An isoleucine on an exposed strand of the target, an ArsR family transcriptional regulator from Aeropyrum, offers a binder both a hydrophobic side chain to cover and a backbone to pair with. Nearby lie a charged helix and another strand. The binder here is a 114-residue nanobody, and all structures and binding effects are computed rather than measured.

Target: MGSTPDSIAGKEEGIVEEEGVMYVRGYRHIAKVAHALANETRTRIIELLADGPKTLDELSEVLGQSKANISSQIRKLEEIGIVVPRYQPGDRGIRKTVELRARRIVLMLE

Starting nanobody: QVQLVESGGGLVQVGGSLRLSCVVSGSTFSDNPIGWYRQAPGKRREMVADINRYGVAIYAGSVKGRFTISRDNAKKTSYLQMNNVKPEDTGVYYCRLFASGSYWGQGTQVTVSS

Co-folded model of the target and the binder:
């Protein structure tokens, strides 16, 4: 049994993730999330990750930006928790990728 | 070498509380997210909560408001405070460190009895 209705409807501040949706409540959390999204490069990164996990090299190549810049932008997304590292089998052992936690963000303004 | 050791599991009454601990050795704990997962019999392992190096905690909807994840970087330890436990919380609880690879502990059993 999930507690989805009670958890989502509750007044406790914080972040809940359920079925690919990130629910954000509380003015500090909302401000941090909104700030992280207020950048065109970061929203393009999110769009690319919607297709599945990607390496920094893949993102750098598609976006035409340096790996250093991509790494910096990924860090800002990681700070709000929408991006997580993933470790998957690859051709030569474990492959580190970056993955999108959620495809929707709901800001609970109550 | 990275090792994760969970502790604090056991038998707990419905509505009760239990605190799980995960001690990490041999890694740069403070730089990496750490999370708690659980697996009930016959079910897939599912995320319960995780907390990143910035202190941002994210929870599964089924535990939000009842469980609290925290970390103490000085002790290289993550805690999962489980309050108001339900029978559905029964399972093996694993901690996971997201470092240069994914590292898991051996798990600690939590059993919620009526």
């Amino acid at each position: 049994m999930g507690s989805t209705p009670d958890s989502i409807a509750g007044k406790e501040e914080g972040i809940v993730e359920e079925e690919g949706v990130m629910y954000v409540r509380g003015y500090r959390h909302i401000a941090k999330v909104a700030h992280a999204l207020a950048n065109e490069t970061r929203t393009r990164i999110i769009e690319l990750l919607a297709d599945g996990p990607k390496t920094l090299d893949e993102l750098s190549e598609v976006l035409g930006q340096s790996k250093a810049n991509i790494s910096s932008q990924i860090r800002k997304l990681e700070e709000i928790g929408i991006v997580v590292p993933r470790y998957q089998p690859g051709d030569r052992g474990i492959r580190k990728t970056v993955e999108l936690r959620a495809r929707r963000i709901v800001l609970m303004l109550e | 070498q990275v090792q994760l050791v969970e502790s604090g599991g056991g038998l707990v009454q419905v509505g009760g509380s239990l605190r799980l601990s995960c001690v990490v050795s041999g890694s740069t704990f403070s730089d990496n997210p750490i999370g708690w997962y659980r697996q009930a019999p016959g079910k897939r392992r599912e995320m319960v909560a995780d907390i990143n190096r910035y202190g941002v905690a994210i929870y599964a909807g089924s535990v939000k408001g009842r469980f609290t994840i925290s970390r103490d970087n000085a002790k290289k330890t993550s805690y999962l405070q489980m309050n108001n436990v339900k029978p559905e919380d029964t399972g093996v609880y694993y901690c996971r460190l997201f470092a240069s690879g994914s590292y898991w502990g051996q798990g600690t059993q939590v059993t919620v009895s009526s």

Numbering runs sequentially along each chain, without an antibody scheme. That isoleucine is target I15. At the start, binder I58 in CDR2 rests against it, binder Y59 pairs backbones with target I15 and E17, and binder D50 forms a salt bridge with target R101.

## Trial 1: position 57

Taken alone, A to T at position 57 is predicted to loosen binding. Binder A57 only grazes target I15, and the variant has no reliable placement. A branched side chain may fit poorly here, but the contacts do not show why.

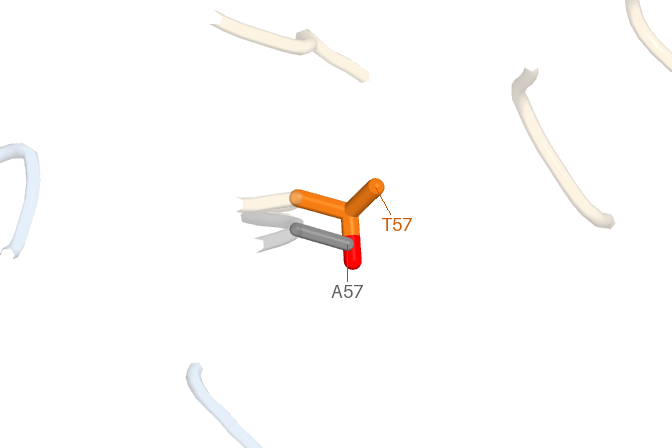
A to T at position 57, old side chain gray and new orange, with no target residue (blue in other close-ups) near enough to draw. The close-ups each come from a single predicted structure, whose polar contacts are dashed; the text follows the consensus of the predictions, so the two can differ.

## Trial 2: position 56

Following V to W at position 56, the target is expected to be bound better than by the starting design. Valine barely reaches target I15, E79 and I80. Tryptophan lies against target I15, H29, K32, V33 and I80 and hydrogen-bonds to the I80 backbone, although binder G61 loses its bond to target S7. The large ring probably fills space that valine leaves empty. This mutation is carried forward.

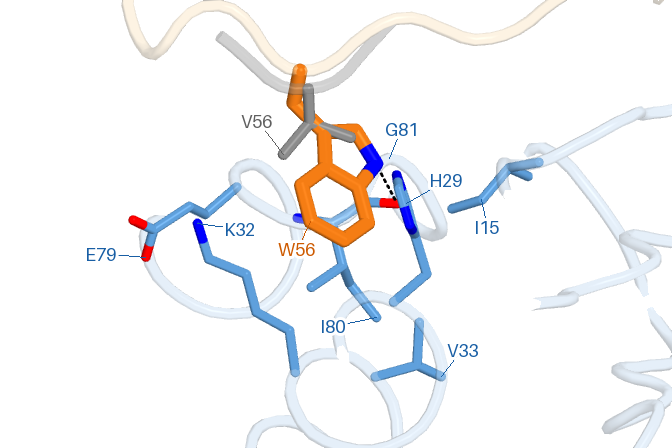
V to W at position 56, with target I15, H29, K32, V33 and I80.

## Trial 3: position 54

After Y to W at position 54, the modelled complex is less stable. Binder Y54 leans on target E79, whereas the tryptophan variant cannot be placed with confidence. The larger ring may be hard to accommodate in this version of the binder.

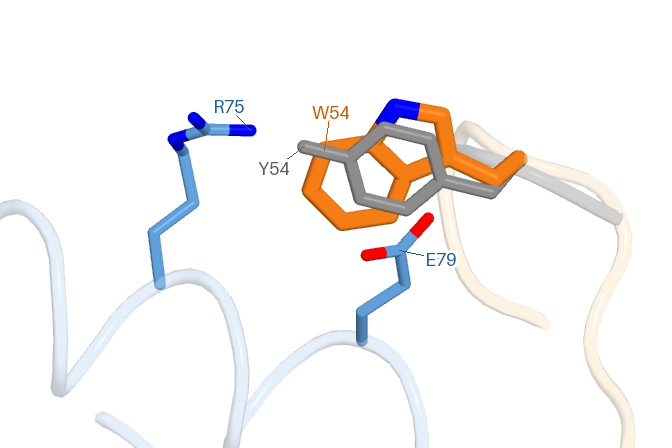
Y to W at position 54, overlaid on the earlier pose beside target R75 and E79.

## Trial 4: positions 32 and 100

In predicted binding, N to Y at position 32 with S to V at position 100 makes the nanobody far superior to the best design so far. In CDR1, N32 has no lasting contact, but Y32 meets target Y87. In CDR3, S100 skims target Y87 and Q88, while V100 nestles against Q88, P89 and I94. Binder Y54 also gains target R75 and E78.

Both mutations plausibly bury more nonpolar surface, though their shares cannot be separated. Both are kept.

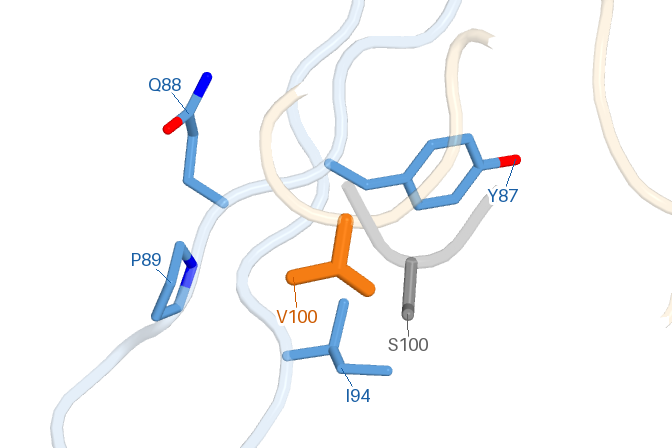
S to V at position 100, with target Y87, Q88, P89 and I94.

## Trial 5: position 56

On its own, W to V at position 56 is predicted to bind less tightly than the best design so far. The reversion gives up packing on target H29, K32 and V33 and the bond to the I80 backbone. Binder N52 and R53 also lose polar links to target E79 and E78. This supports the space-filling reading of trial 2, and W56 stays.

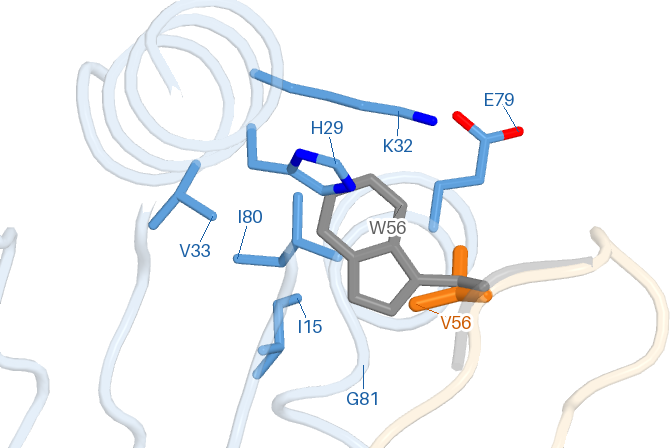
W to V at position 56, with target I15, H29, K32, V33 and I80.

## Trial 6: positions 32 and 50

Following Y to W at position 32 and D to I at position 50, the target is expected to be bound far worse. Binder Y32 contacts target Y87 and binder D50 pairs with target R101, but the variant finds no convincing pose. Isoleucine cannot form that salt bridge, a likely cost, though the bulkier ring may contribute.

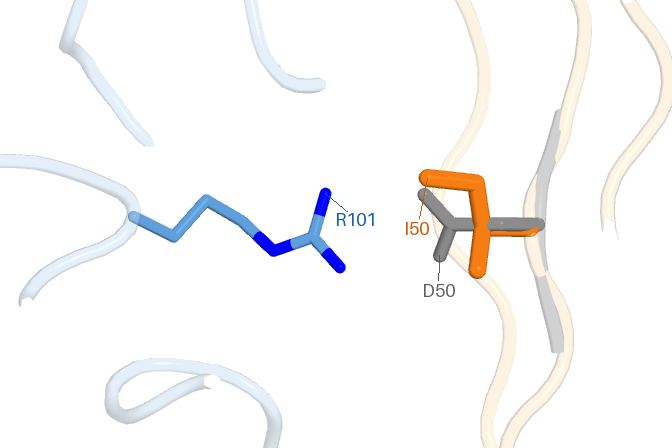
D to I at position 50, overlaid on the earlier pose beside target R101.

## Trial 7: position 54

With Y to R at position 54, the computed complex is far less stable. Tyrosine spans target R75, E78 and E79, while the arginine variant has no dependable placement. The glutamates might seem to invite a positive charge, but R75 could repel it, and a flat ring may cover these long side chains better.

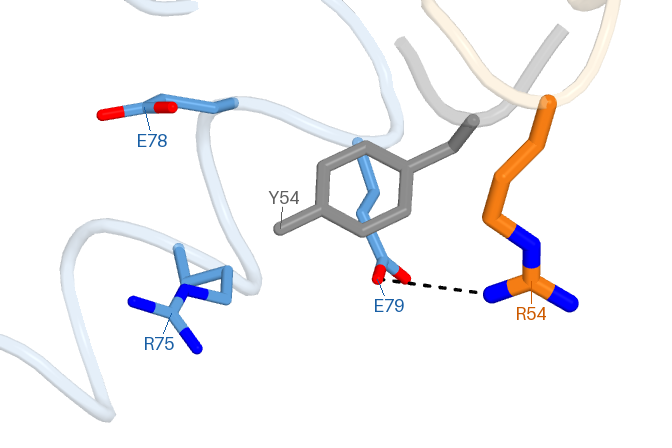
Y to R at position 54, with target R75, E78 and E79.

## Trial 8: positions 53 and 59

For modelled binding, R to F at position 53 with Y to D at position 59 makes the nanobody far inferior. Binder F53 trades a salt bridge with target E78 for packing on R75, and binder Y54 loses both those partners. Binder W56 also loses its hydrogen bond. Binder D59 keeps the backbone pairing with target I15 and E17, but may bring unwelcome charge to an acidic strand. Either mutation could be responsible.

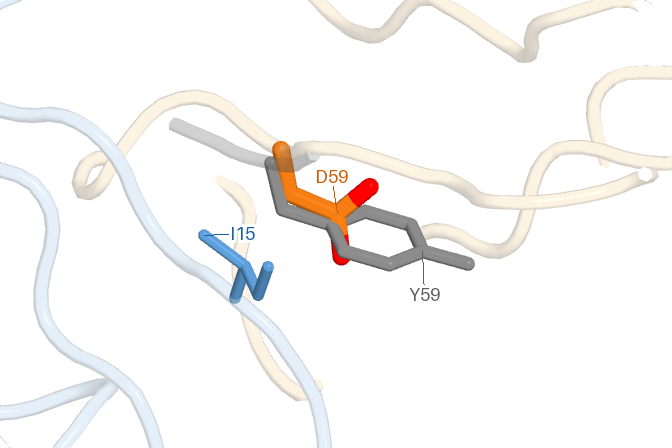
Y to D at position 59, with target I15.

## Trial 9: positions 53 and 101

Taken together, R to G at position 53 and G to V at position 101 are predicted to weaken binding greatly. Beforehand, binder R53 pairs with target E78, and binder G101 bonds backbone to backbone with target Y87. Afterwards, no trustworthy pose emerges. Glycine removes the salt bridge and valine may crowd the backbone pairing, but neither effect is isolated.

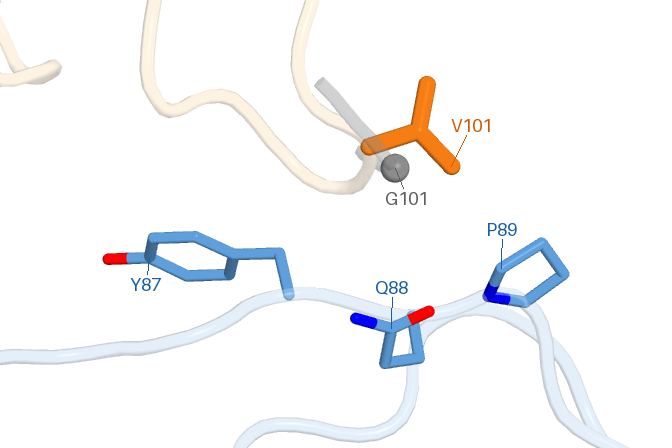
G to V at position 101, overlaid on the earlier pose beside target Y87, Q88 and P89.

## Trial 10: positions 33 and 54

Following P to L at position 33 and Y to W at position 54, the target is expected to be bound far better than by the best design so far. Binder P33 rests on target P85, whereas L33 only brushes V84. Binder W54 covers target R75, E78 and E79, as tyrosine does. Binder F98 gains packing on target V84, while binder R53 loses its salt bridge along with its closeness to the like-charged target K96. Binder R96 approaches target R86, another like charge.

These contacts do not readily explain so large a gain. Since W54 alone fares worse in trial 3, its effect may depend on its surroundings, or L33 may supply the benefit. Both mutations are carried forward.

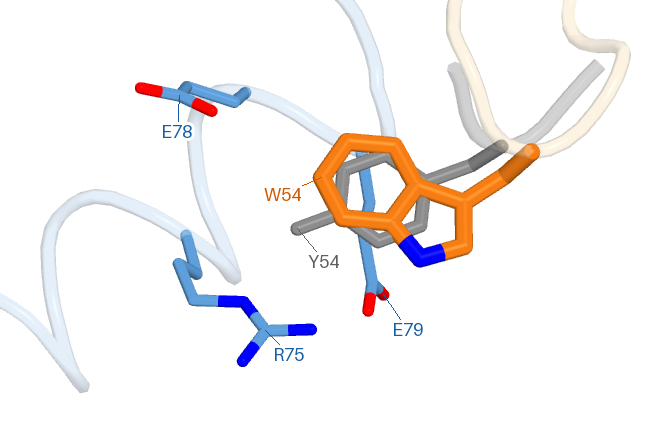
Y to W at position 54, with target R75, E78 and E79.

## Trial 11: positions 58 and 99

After I to K at position 58 and A to S at position 99, the modelled complex is far less stable. Binder I58 sits among target I15, E17, G81 and R101, while binder A99 hardly meets target Y87. The variant's placement is uncertain. Burying a positive charge near target R101 is the likelier problem, though serine is not tested alone.

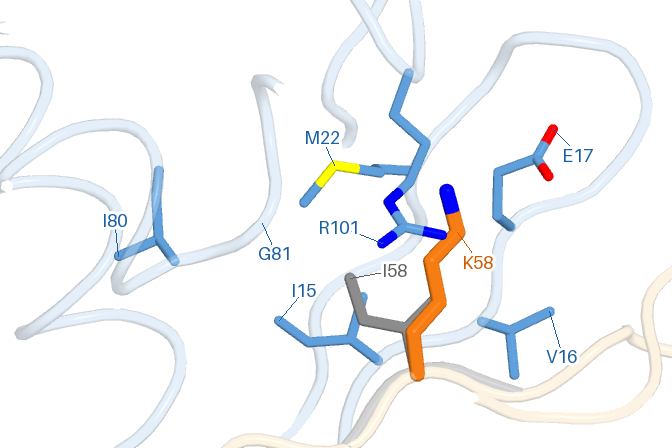
I to K at position 58, overlaid on the earlier pose among target I15, E17, G81 and R101.

## Trial 12: positions 58 and 98

In predicted affinity, I to L at position 58 with F to G at position 98 leaves the nanobody far inferior. Binder I58 fits beside target I15, and binder F98 covers target V84 and R86. The variant yields no credible pose, perhaps because it reshapes one packing side chain and removes the other.

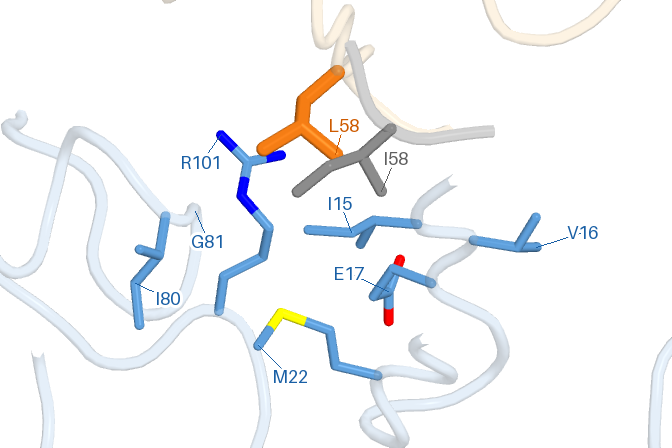
I to L at position 58, with target I15, E17, G81 and R101.

## Trial 13: position 32

Taken alone, Y to F at position 32 is predicted to bind about as tightly as the best design so far. Either ring lies against target Y87, suggesting that the hydroxyl adds little. Binder Y32 is retained.

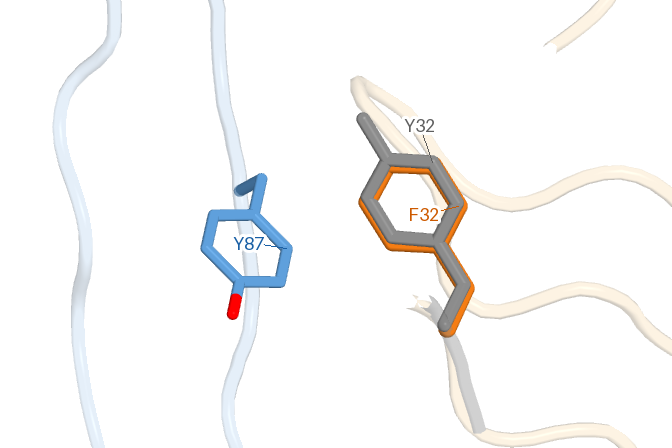
Y to F at position 32, with target Y87.

## Trial 14: positions 54 and 56

Following W to Y at position 54 and W to V at position 56, the target is expected to be bound about equally well. Binder Y54 keeps target E78 and E79 but loses R75, and binder V56 gives up tryptophan's broad packing and hydrogen bond. Binder R53 regains its salt bridge with target E78, which may compensate, but the contacts do not fully explain the tie. The advantage of W56 apparently depends on context. Both tryptophans stay.

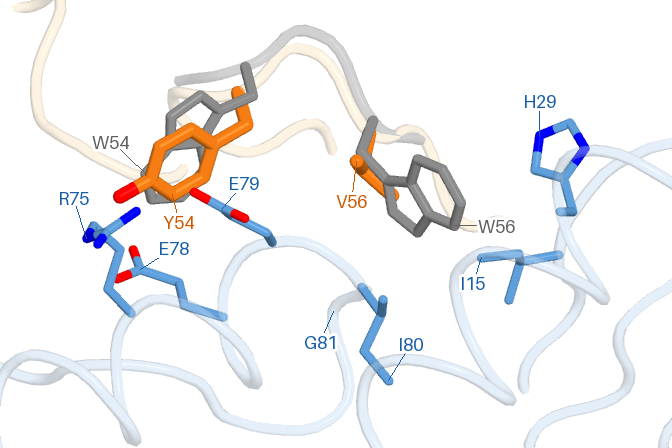
W to Y at position 54 and W to V at position 56, with target I15, H29, R75, E78, E79 and I80.

## Trial 15: position 58

With I to L at position 58, the computed complex is less stable. Leucine keeps target I15, E17 and R101 but misses G81. Binder W56 loses its bond to target I80, and binder K64 leaves target G14. Because leucine and isoleucine are isomers, the position of the branch seems to matter.

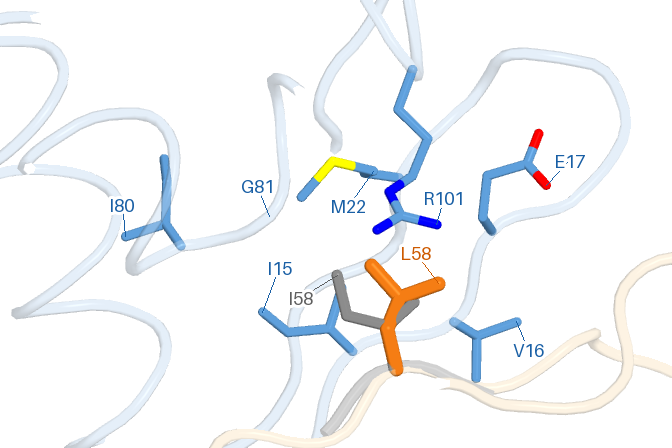
I to L at position 58, among target I15, E17, I80, G81 and R101.

## Trial 16: positions 98 and 101

For modelled binding, F to G at position 98 with G to S at position 101 makes the nanobody far inferior. Binder F98 lies over target V84 and R86, and binder G101 pairs with the target Y87 backbone, but the variant cannot be reliably positioned. Losing the ring, crowding the backbone or both may unseat CDR3.

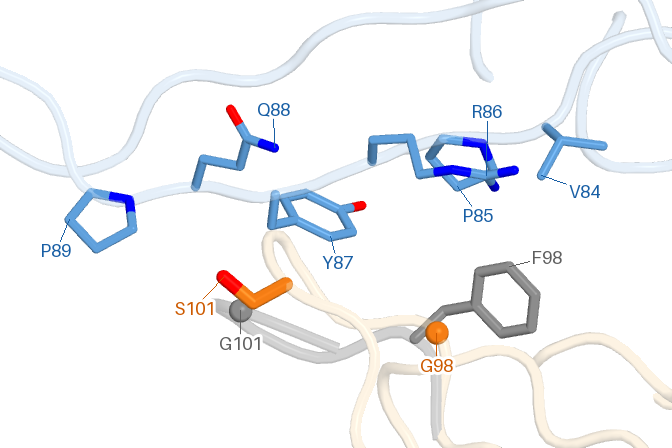
F to G at position 98 and G to S at position 101, overlaid on the earlier pose along target V84 to P89.

## Trial 17: positions 55 and 58

Together, G to M at position 55 and I to G at position 58 are predicted to loosen binding greatly. Neither residue at binder position 55 holds a steady contact, and G58 reduces isoleucine's packing to a glancing touch on target I15. An emptied hollow is a plausible cause, although methionine could also distort the loop.

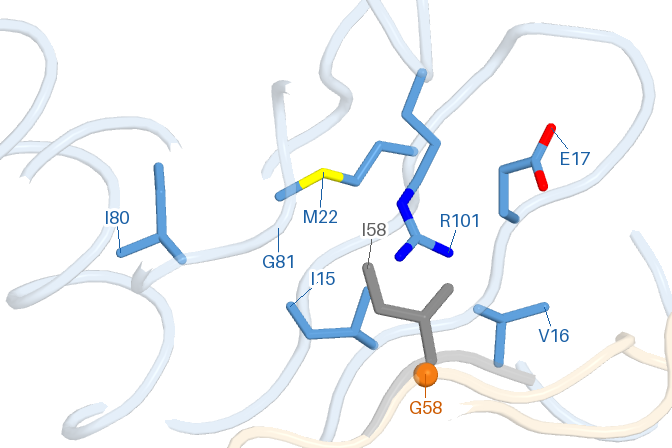
I to G at position 58, with target I15, E17, G81 and R101.

## What the predictions favor

The best design overall comes from trial 10 and is predicted to bind far better than the start. Its new residues are Y32, L33, W54, W56 and V100.

Final nanobody: QVQLVESGGGLVQVGGSLRLSCVVSGSTFSDYLIGWYRQAPGKRREMVADINRWGWAIYAGSVKGRFTISRDNAKKTSYLQMNNVKPEDTGVYYCRLFAVGSYWGQGTQVTVSS

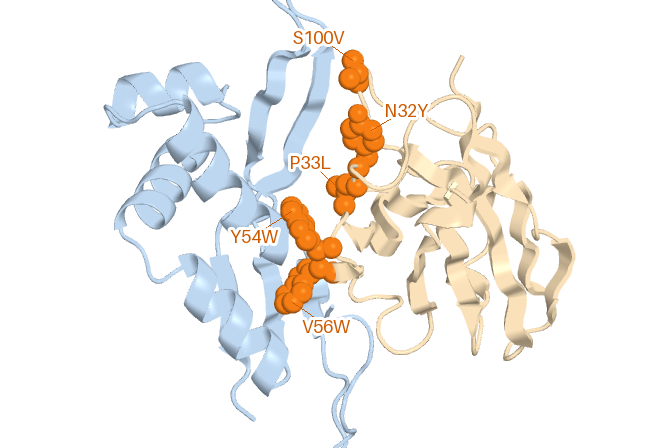
The final complex, target pale blue and binder pale orange, with side chains that differ from the start as orange spheres.

In CDR2, the predictions favor isoleucine at 58 against target I15, with backbone pairing at 59 and an acidic residue at 50 facing target R101. They favor an aromatic ring at 54 across target R75, E78 and E79, and tryptophan at 56 near target H29 and I80, although the preferred ring and the benefit of W56 vary with context.

Along the target's strand from V84 to P89, the favored binder has tyrosine or phenylalanine at 32, leucine at 33, phenylalanine at 98, a compact hydrophobic residue at 100 and glycine at 101. Much of that evidence comes from paired mutations.

The predictions disfavor threonine at 57, arginine at 54 and even leucine at 58. With less certainty about the individual cause, they also argue against removing the charge at 50, placing a charge at 58 or 59, stripping the ring from 98 or adding a side chain at 101.